Biochemist: The target is a DUF4252 domain-containing protein from a Saprospiraceae bacterium: MKTLILILSIFLPSFIYSQTDAIDDFYDSHRFGEDNIKIKLGNSLLTIGSWFIEEPATRALVRKSNRARILISDEKPVSRREINYLINDIKRDGYESLALVRDGLDKVEVYMREDRKYIRNLLVIVEADESFVLASLDCRLTLDDIEAALDEEL

The starting design is a 90-residue minibinder: PRVIEIVIFFLEILRVFLLIVYAARRDDDDDDDESSDRIDKALLSVVDLIDRILNYARGDDDDPPPPPFQVYIYLRRYDRVYEIPVPYPP

Predicted complex (target, then binder):
């Protein structure tokens, strides 16, 4: 049995229903085929997953996180309208645009919700060729936590 | 510069995670069809885009990014918007 299959198996069966979240609504209501990869990780699975992360900076972030949601799709029928609807919904929840990177038709957008000094939510939306990735992290991180992790890698 | 550090950090994590997913799929999907190949291609395309962004942000790349590469950074706390100039066009 392959070690990588075990890791993927931990990620695949995780269903944690969290109602009323705009990201969950987008994640659940969009029509994706069975070939799309949908991964939701709660606190327990994030802690277990952190044991297999070799990079100390990444491991520390995962340990301060309590939910991760990832959608990977190759079909790119996700329209810009649907993405904009999601963005408008999360902005009503207090997310703000943190960064936008464009490389031709490719795009990476980063959104963040902050509560006082803590980063509580991050959302990354990637559009590359006909591919789409949405990654969301719920956490309790400070800028100092991130700087310490980056200094360790540099 | 702190906003850029946040972006770099999360893109690095996302990159590593996508590569793990790709590797796990290659080991498990020996018999899969064309849809599986498209997902693997999508994973690599996103990783490549992330690599180009990270190389540009760190200044470790001697090759300029191809046009049109545009980076905009927002700093919410001070109500500022920073635009990182792209080499192309003027």
């Amino acid at each position: 049995m392959k070690t990588l299959i075990l890791i993927l198996s931990i990620f695949l069966p995780s269903f944690i229903y969290s109602q009323t979240d705009a990201i969950d609504d987008f994640y659940d209501s969009h029509r994706f085929g069975e070939d799309n990869i949908k991964i939701k990780l709660g606190n327990s699975l994030l802690t277990i997953g952190s044991w297999f992360i070799e990079e100390p900076a990444t491991r520390a972030l995962v340990r301060k996180s309590n939910r991760a949601r990832i959608l990977i799709s190759d079909e790119k029928p996700v329209s810009r309208r649907e993405i904009n609807y999601l963005i408008n919904d999360i902005k009503r929840d207090g997310y703000e645009s943190l960064a936008l990177v464009r490389d031709g038709l490719d795009k990476v957008e980063v959104y963040m919700r902050e509560d006082r000094k803590y980063i509580r939510n991050l959302l990354v939306i990637v559009e590359a060729d006909e591919s789409f990735v949405l990654a969301s992290l719920d956490c309790r991180l400070t800028l100092d936590d991130i700087e310490a992790a980056l200094d360790e890698e540099l | 510069p702190r906003v850029i550090e946040i972006v770099i950090f999360f893109l690095e994590i996302l990159r590593v995670f996508l590569l793990i997913v790709y590797a796990a799929r290659r080991d498990d999907d020996d018999d899969d069809d064309e849809s599986s190949d498209r997902i693997d291609k999508a994973l690599l395309s996103v990783v490549d885009l992330i690599d180009r962004i990270l190389n540009y942000a760190r200044g470790d790349d001697d090759d300029p990014p191809p046009p049109p590469f545009q980076v905009y950074i927002y700093l919410r706390r001070y109500d500022r918007v920073y635009e990182i100039p792209v080499p192309y066009p003027p």

How does it sit?

Structural biologist: All the structures and binding effects here are computed, not measured. The binder's first helix lies along a hydrophobic surface that includes target Leu61, Leu122 and Ile146. Its second helix covers target Ile72, Val108 and Val126, and a binder strand pairs with the target's backbone from Leu98 to Arg102.

Biochemist: Binder Asp27, in the first helix, touches target Lys2. Is Asp27Ala an upgrade?

Structural biologist: More of a sidegrade, by prediction, so the parent stays. The candidate has no reliable pose, leaving alanine's contacts unknown.

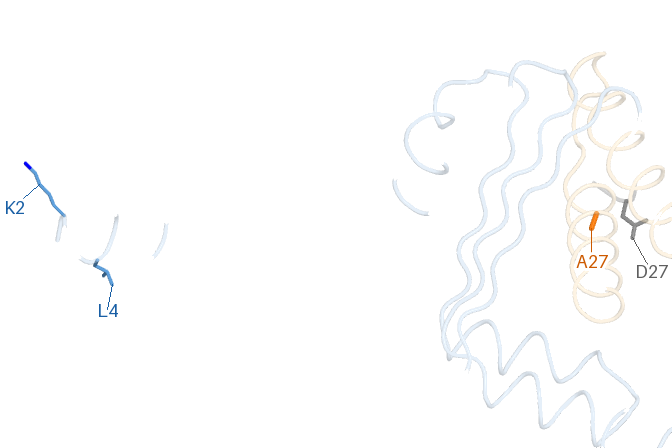
Asp27Ala near target Lys2 and Leu4, with the old side chain gray, the new one orange and target residues blue. The close-ups each come from a single predicted structure, whose polar contacts are dashed; a bond that most other predictions lack is treated as absent in the text.

Biochemist: In the binder's second helix, Arg38 forms a salt bridge with target Asp74. How should Arg38His compare with the parent?

Structural biologist: Likely comparable. Histidine still rests against Asp74 without the bridge, suggesting that this charge pair is dispensable.

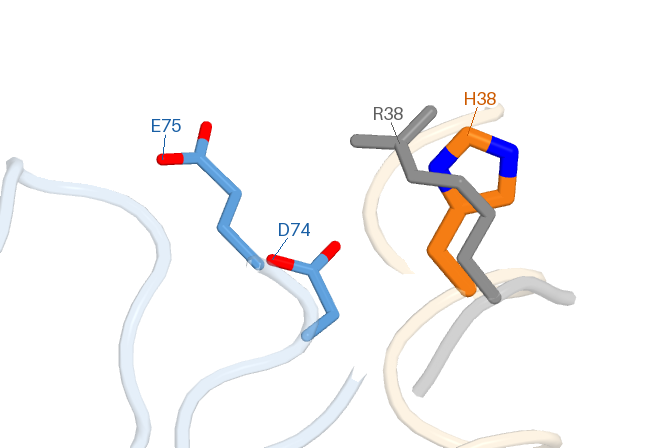
Arg38His beside target Asp74 and Glu75.

Biochemist: Phe17, in the binder's first helix, lies against target Ile39 and Ile70. After Phe17Val, is binding more or less avid?

Structural biologist: Apparently neither, in the prediction. Valine keeps Ile70 and loses Ile39, so a smaller hydrophobic group may suffice here.

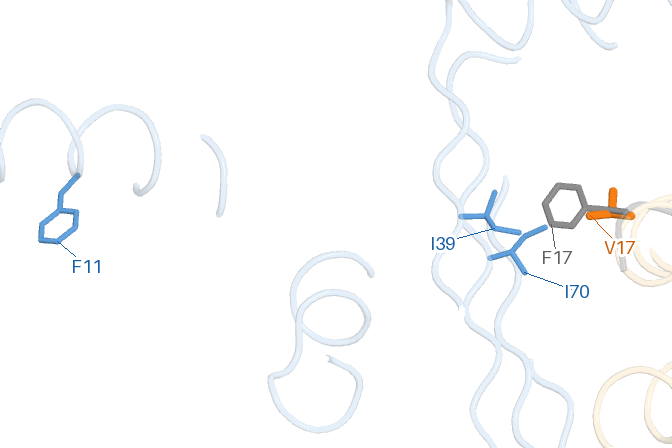
Phe17Val with target Phe11, Ile39 and Ile70.

Biochemist: The binder's own Ile39, in its second helix, contacts target Ile37 and Asp74. How would you classify the effect of Ile39Met?

Structural biologist: Predicted binding increases, and this candidate becomes the parent. Methionine keeps those neighbors and adds target Ile72. Its longer, flexible chain probably reaches hydrophobic surface that the branched isoleucine cannot.

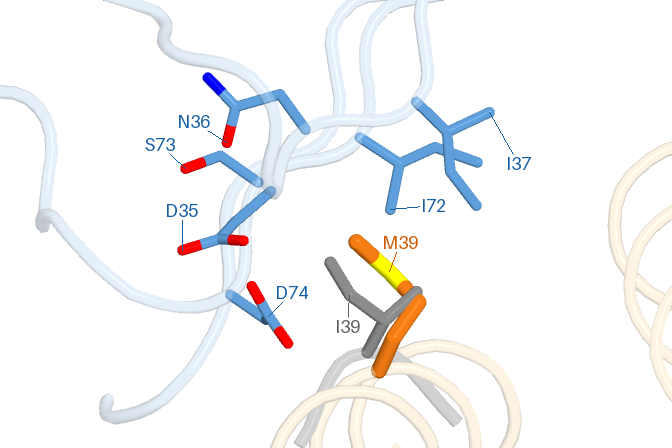
Ile39Met among target Asn36, Ile37, Ile72 and Asp74.

Biochemist: Glu5, in the binder's first helix, touches target Leu150 and the similarly charged Glu147. Is Glu5Leu likely to gain or lose affinity?

Structural biologist: Likely neither, so the parent stands. Leucine touches the same residues without the charge clash, which suggests that the repulsion costs little.

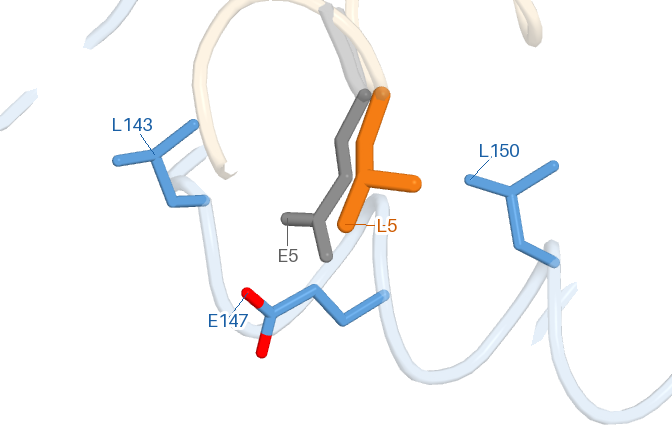
Glu5Leu beside target Glu147 and Leu150.

Biochemist: Ser45, in the binder's second helix, only grazes target Ser131. Does Ser45Asn cost us anything?

Structural biologist: No cost is predicted, nor any gain. Asparagine just brushes target Asp129 and Ser131, so the position seems peripheral.

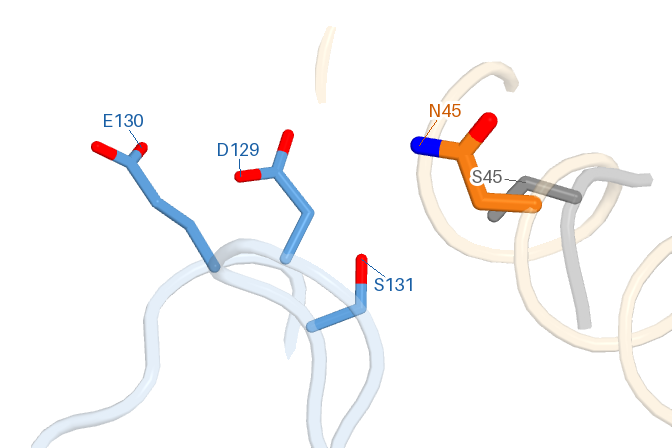
Ser45Asn near target Asp129, Glu130 and Ser131.

Biochemist: Binder Glu12, in the first helix, sits near the negative charge of target Glu153, while binder Met39 contacts target Ile37, Ile72 and Asp74. Is Glu12Met/Met39Leu an upgrade?

Structural biologist: No, a predicted downgrade, and we keep the parent. Met12 meets target Glu153 and Leu154. Leu39 holds Ile37 and hydrogen-bonds to Asp74 through the backbone, but misses Ile72. That fits a need for reach at 39, though either replacement could be responsible.

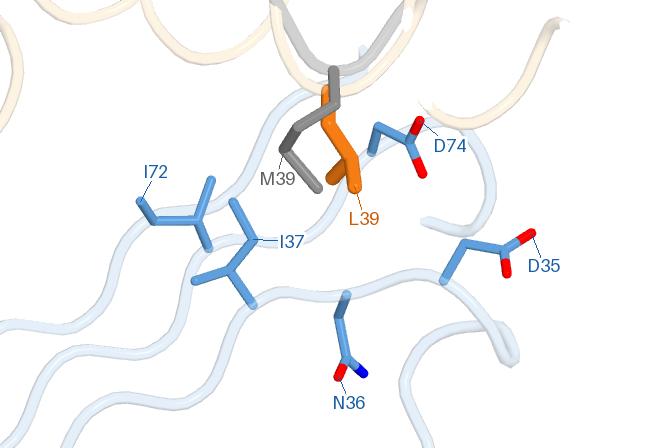
Met39Leu with target Ile37, Ile72 and Asp74.

Biochemist: Binder Phe17 now touches target Ile39, Leu41 and Ile70, and Leu49, in the second helix, lies on target Asp106 and Val108. What do you expect from Phe17Val/Leu49Asn?

Structural biologist: Binding is likely to be severely impaired relative to the parent, and no trustworthy pose emerges. Phe17Val alone is tolerated in the starting design, so I suspect the polar asparagine, which would suit Val108 poorly. But Leu49Asn is never seen alone, and the two may compound.

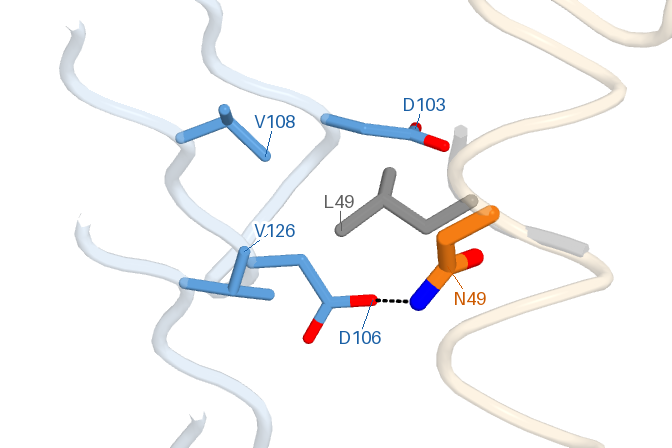
Leu49Asn with target Asp103, Asp106, Val108 and Val126.

Biochemist: Phe69, in the loop before the binder's strand, covers target Val101 and Asp103. Does Phe69Leu bind more or less avidly?

Structural biologist: Predicted binding looks unchanged. Leucine keeps only Asp103, so the ring's contact with Val101 appears expendable.

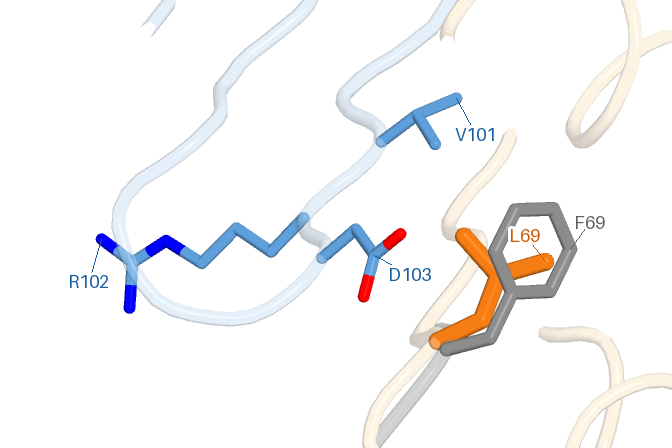
Phe69Leu beside target Val101, Arg102 and Asp103.

Biochemist: Binder Glu12 is still near target Glu153. Does Glu12Asp increase binding, decrease it or leave it unchanged?

Structural biologist: Unchanged, as modelled. Aspartate is shorter but leaves the same charge near Glu153, which may be why little happens.

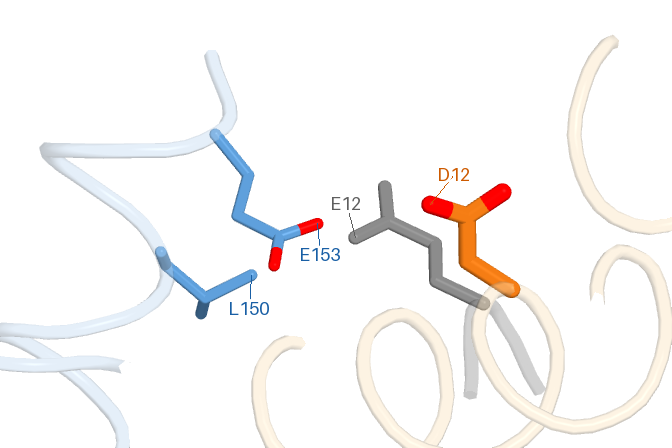
Glu12Asp near target Leu150 and Glu153.

Biochemist: In the binder's second helix, Arg38 now bridges to target Asp74 and Glu75, and Leu43 rests on target Ile72. Would Arg38Pro/Leu43Ile gain or lose affinity?

Structural biologist: Affinity probably holds, and the parent stays. Both new residues make only glancing contact, and the salt bridges vanish. As with histidine, Arg38's charge seems optional.

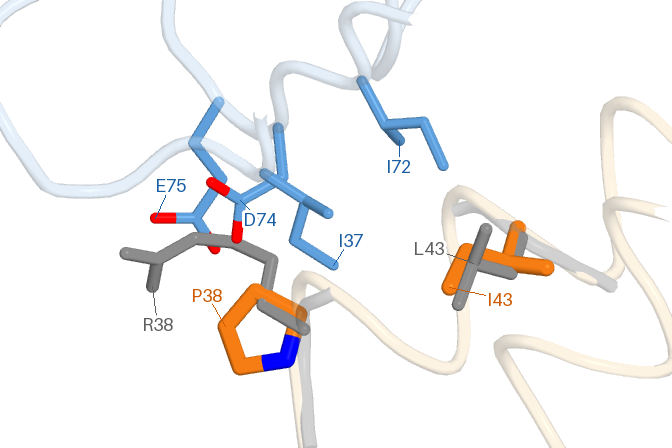
Arg38Pro/Leu43Ile with target Ile37, Ile72, Asp74 and Glu75.

Biochemist: Binder Phe69 covers target Val101 and Asp103, while Ile73, in the binder's strand, skims target Leu98 and Ala99. Is there a price for Phe69Leu/Ile73Leu?

Structural biologist: None predicted, but no gain either. Leu69 again keeps only Asp103, and Leu73 settles against Ala99. Strands pair through their backbones, which may explain the tolerance.

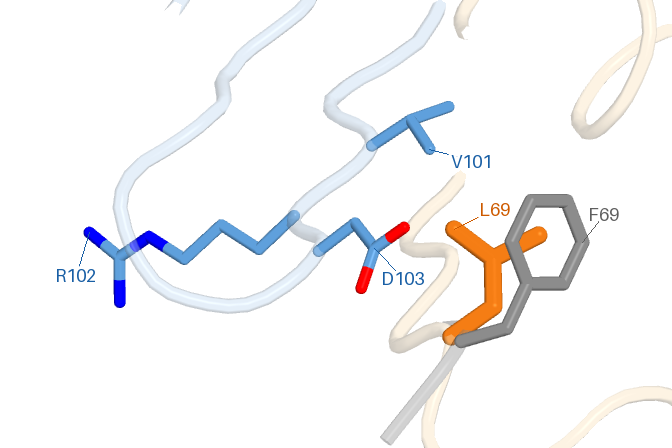
Phe69Leu with target Val101, Arg102 and Asp103.

Biochemist: Phe9, in the binder's first helix, contacts target Leu61, Ile146, Ala149 and Leu150. Val71, in its strand, touches target Val101. Is Phe9Met/Val71Met an upgrade?

Structural biologist: Yes, a predicted upgrade, and the new parent. Met9 keeps Leu61 and Ile146 but trades the others for target Ala57 and Thr58, while Met71 stays on Val101. Binder Glu12 now hydrogen-bonds to Thr58. A flexible chain at 9 may let the helix reseat, though neither replacement can take sole credit.

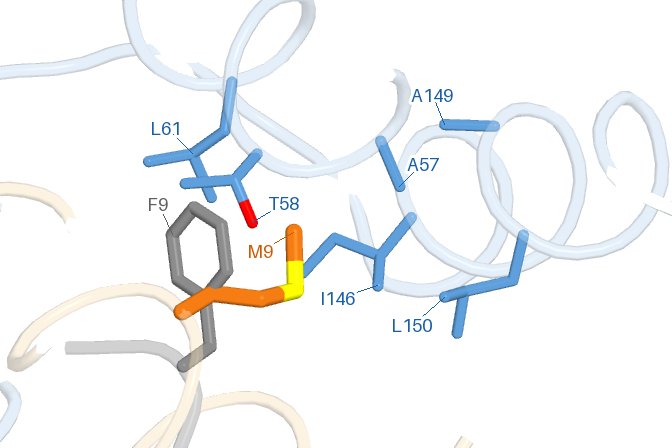
Phe9Met among target Ala57, Thr58, Leu61, Ile146 and Leu150.

Biochemist: Binder Glu12 makes that bond to target Thr58 but also sits near target Glu55, another acid. How should Glu12Ser compare with the parent?

Structural biologist: Likely impaired, so it is dropped. Serine only brushes target Glu153, the hydrogen bond goes, and binder Met9 leaves Ala57 and Thr58. In this parent the bond seems to outweigh the repulsion. The neutral aspartate result comes from a parent with no such bond to lose.

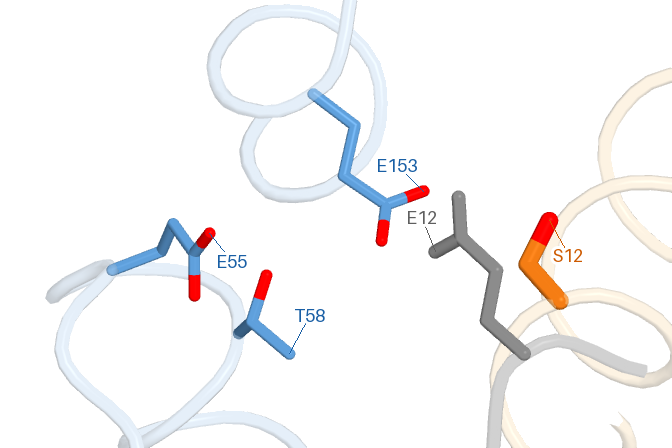
Glu12Ser with target Glu55, Thr58 and Glu153.

Biochemist: Binder Ile73 now rests on target Ala99. Is Ile73Ala more or less avid?

Structural biologist: Neither, the prediction suggests. Alanine hardly reaches target Leu98 and Ala99, so, as leucine also implies, this side chain probably contributes little.

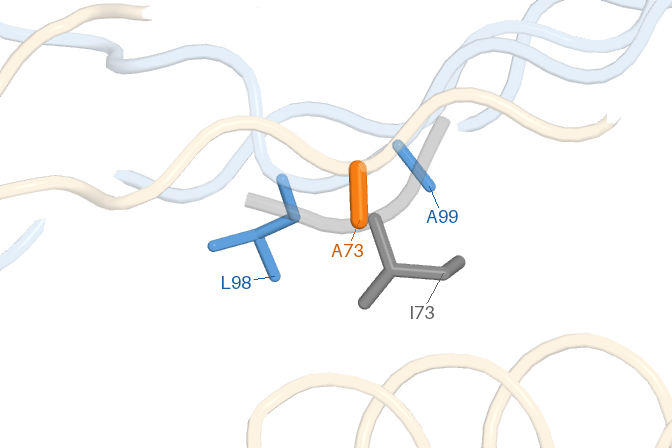
Ile73Ala near target Leu98 and Ala99.

Biochemist: Ile13, in the binder's first helix, contacts target Thr58 and Val62, and Gln70, in its strand, pairs backbone to backbone with target Arg102. How do you classify Ile13Leu/Gln70Pro?

Structural biologist: Predicted binding decreases, and the parent is retained. Leu13 only grazes Thr58, which binder Met9 and Glu12 also lose. Pro70 makes a backbone bond with target Gly104 in place of Arg102. Proline lacks an amide hydrogen and suits strand pairing poorly, but either replacement could be the cause.

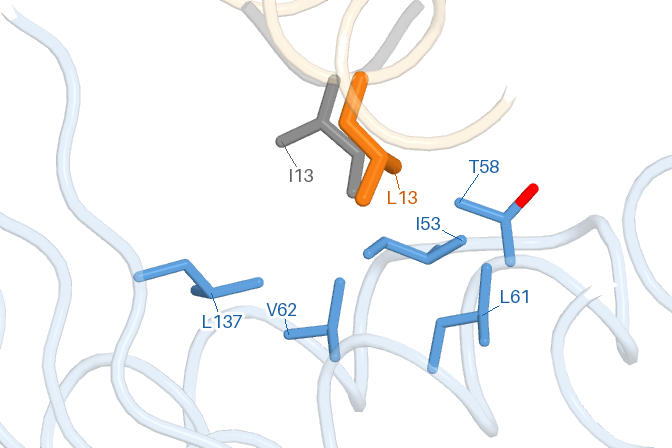
Ile13Leu among target Ile53, Thr58, Leu61 and Val62.

Biochemist: Pro1, at the binder's N-terminus, touches target Leu143 and Glu147. Is Pro1Asp likely to gain or lose affinity?

Structural biologist: Likely to gain, so it is carried forward. Aspartate makes no stable target contact. Elsewhere, binder Ser35 gains a hydrogen bond to target Asp35, and binder Pro68 meets target Gly104. Aspartate can stabilize the start of a helix, but the contacts don't explain the result.

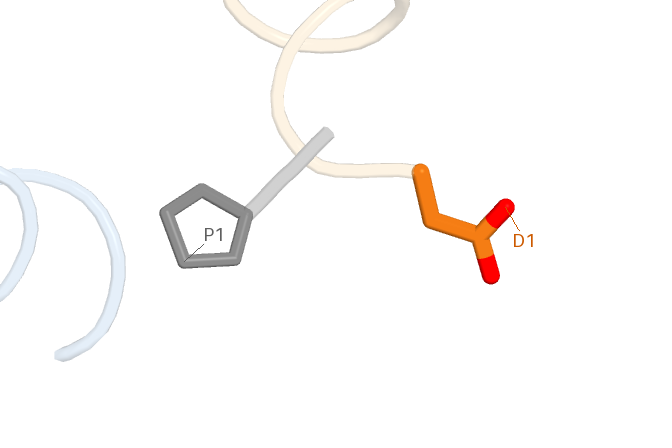
Pro1Asp, with the old binder laid onto the new pose and no target residue close enough to draw.

Biochemist: Which design is best overall?

Structural biologist: The one carrying Pro1Asp/Phe9Met/Ile39Met/Val71Met, which is predicted to bind far better than the start and has a confidently modelled interface: DRVIEIVIMFLEILRVFLLIVYAARRDDDDDDDESSDRMDKALLSVVDLIDRILNYARGDDDDPPPPPFQMYIYLRRYDRVYEIPVPYPP

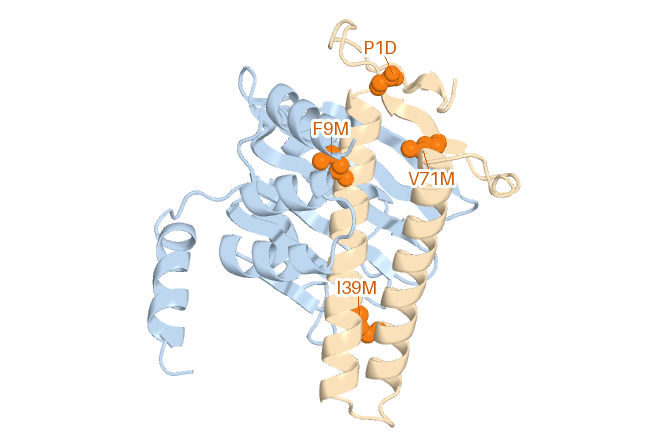
The final complex, with the target pale blue, the binder pale orange and side chains that differ from the start as orange spheres.

Biochemist: So what does this target want from a binder?

Structural biologist: The predictions favor broad hydrophobic coverage beside a paired strand. In the first helix, binder Ile6, Val7, Phe10 and Leu14, none of them varied here, cover target residues including Val110, Leu122, Ala135 and Ile146. Met9 and Ile13 meet target Thr58 and Leu61, with Glu12 supplying a hydrogen bond to Thr58.

In the second helix, the predictions favor a long, flexible hydrophobic chain at binder position 39 that reaches target Ile72, and probably a nonpolar one at 49, against target Val108. Binder residues 70, 72 and 74 make the backbone pairing, with Met71 on target Val101. Aspartate is preferred to proline at position 1, while 5, 27, 38, 45, 69 and 73 look permissive.

Avoid trimming Glu12 to serine once it bonds to Thr58. Be wary too of a polar residue at 49, proline at 70, and leucine at 13 or 39, though the evidence against those comes only from paired replacements.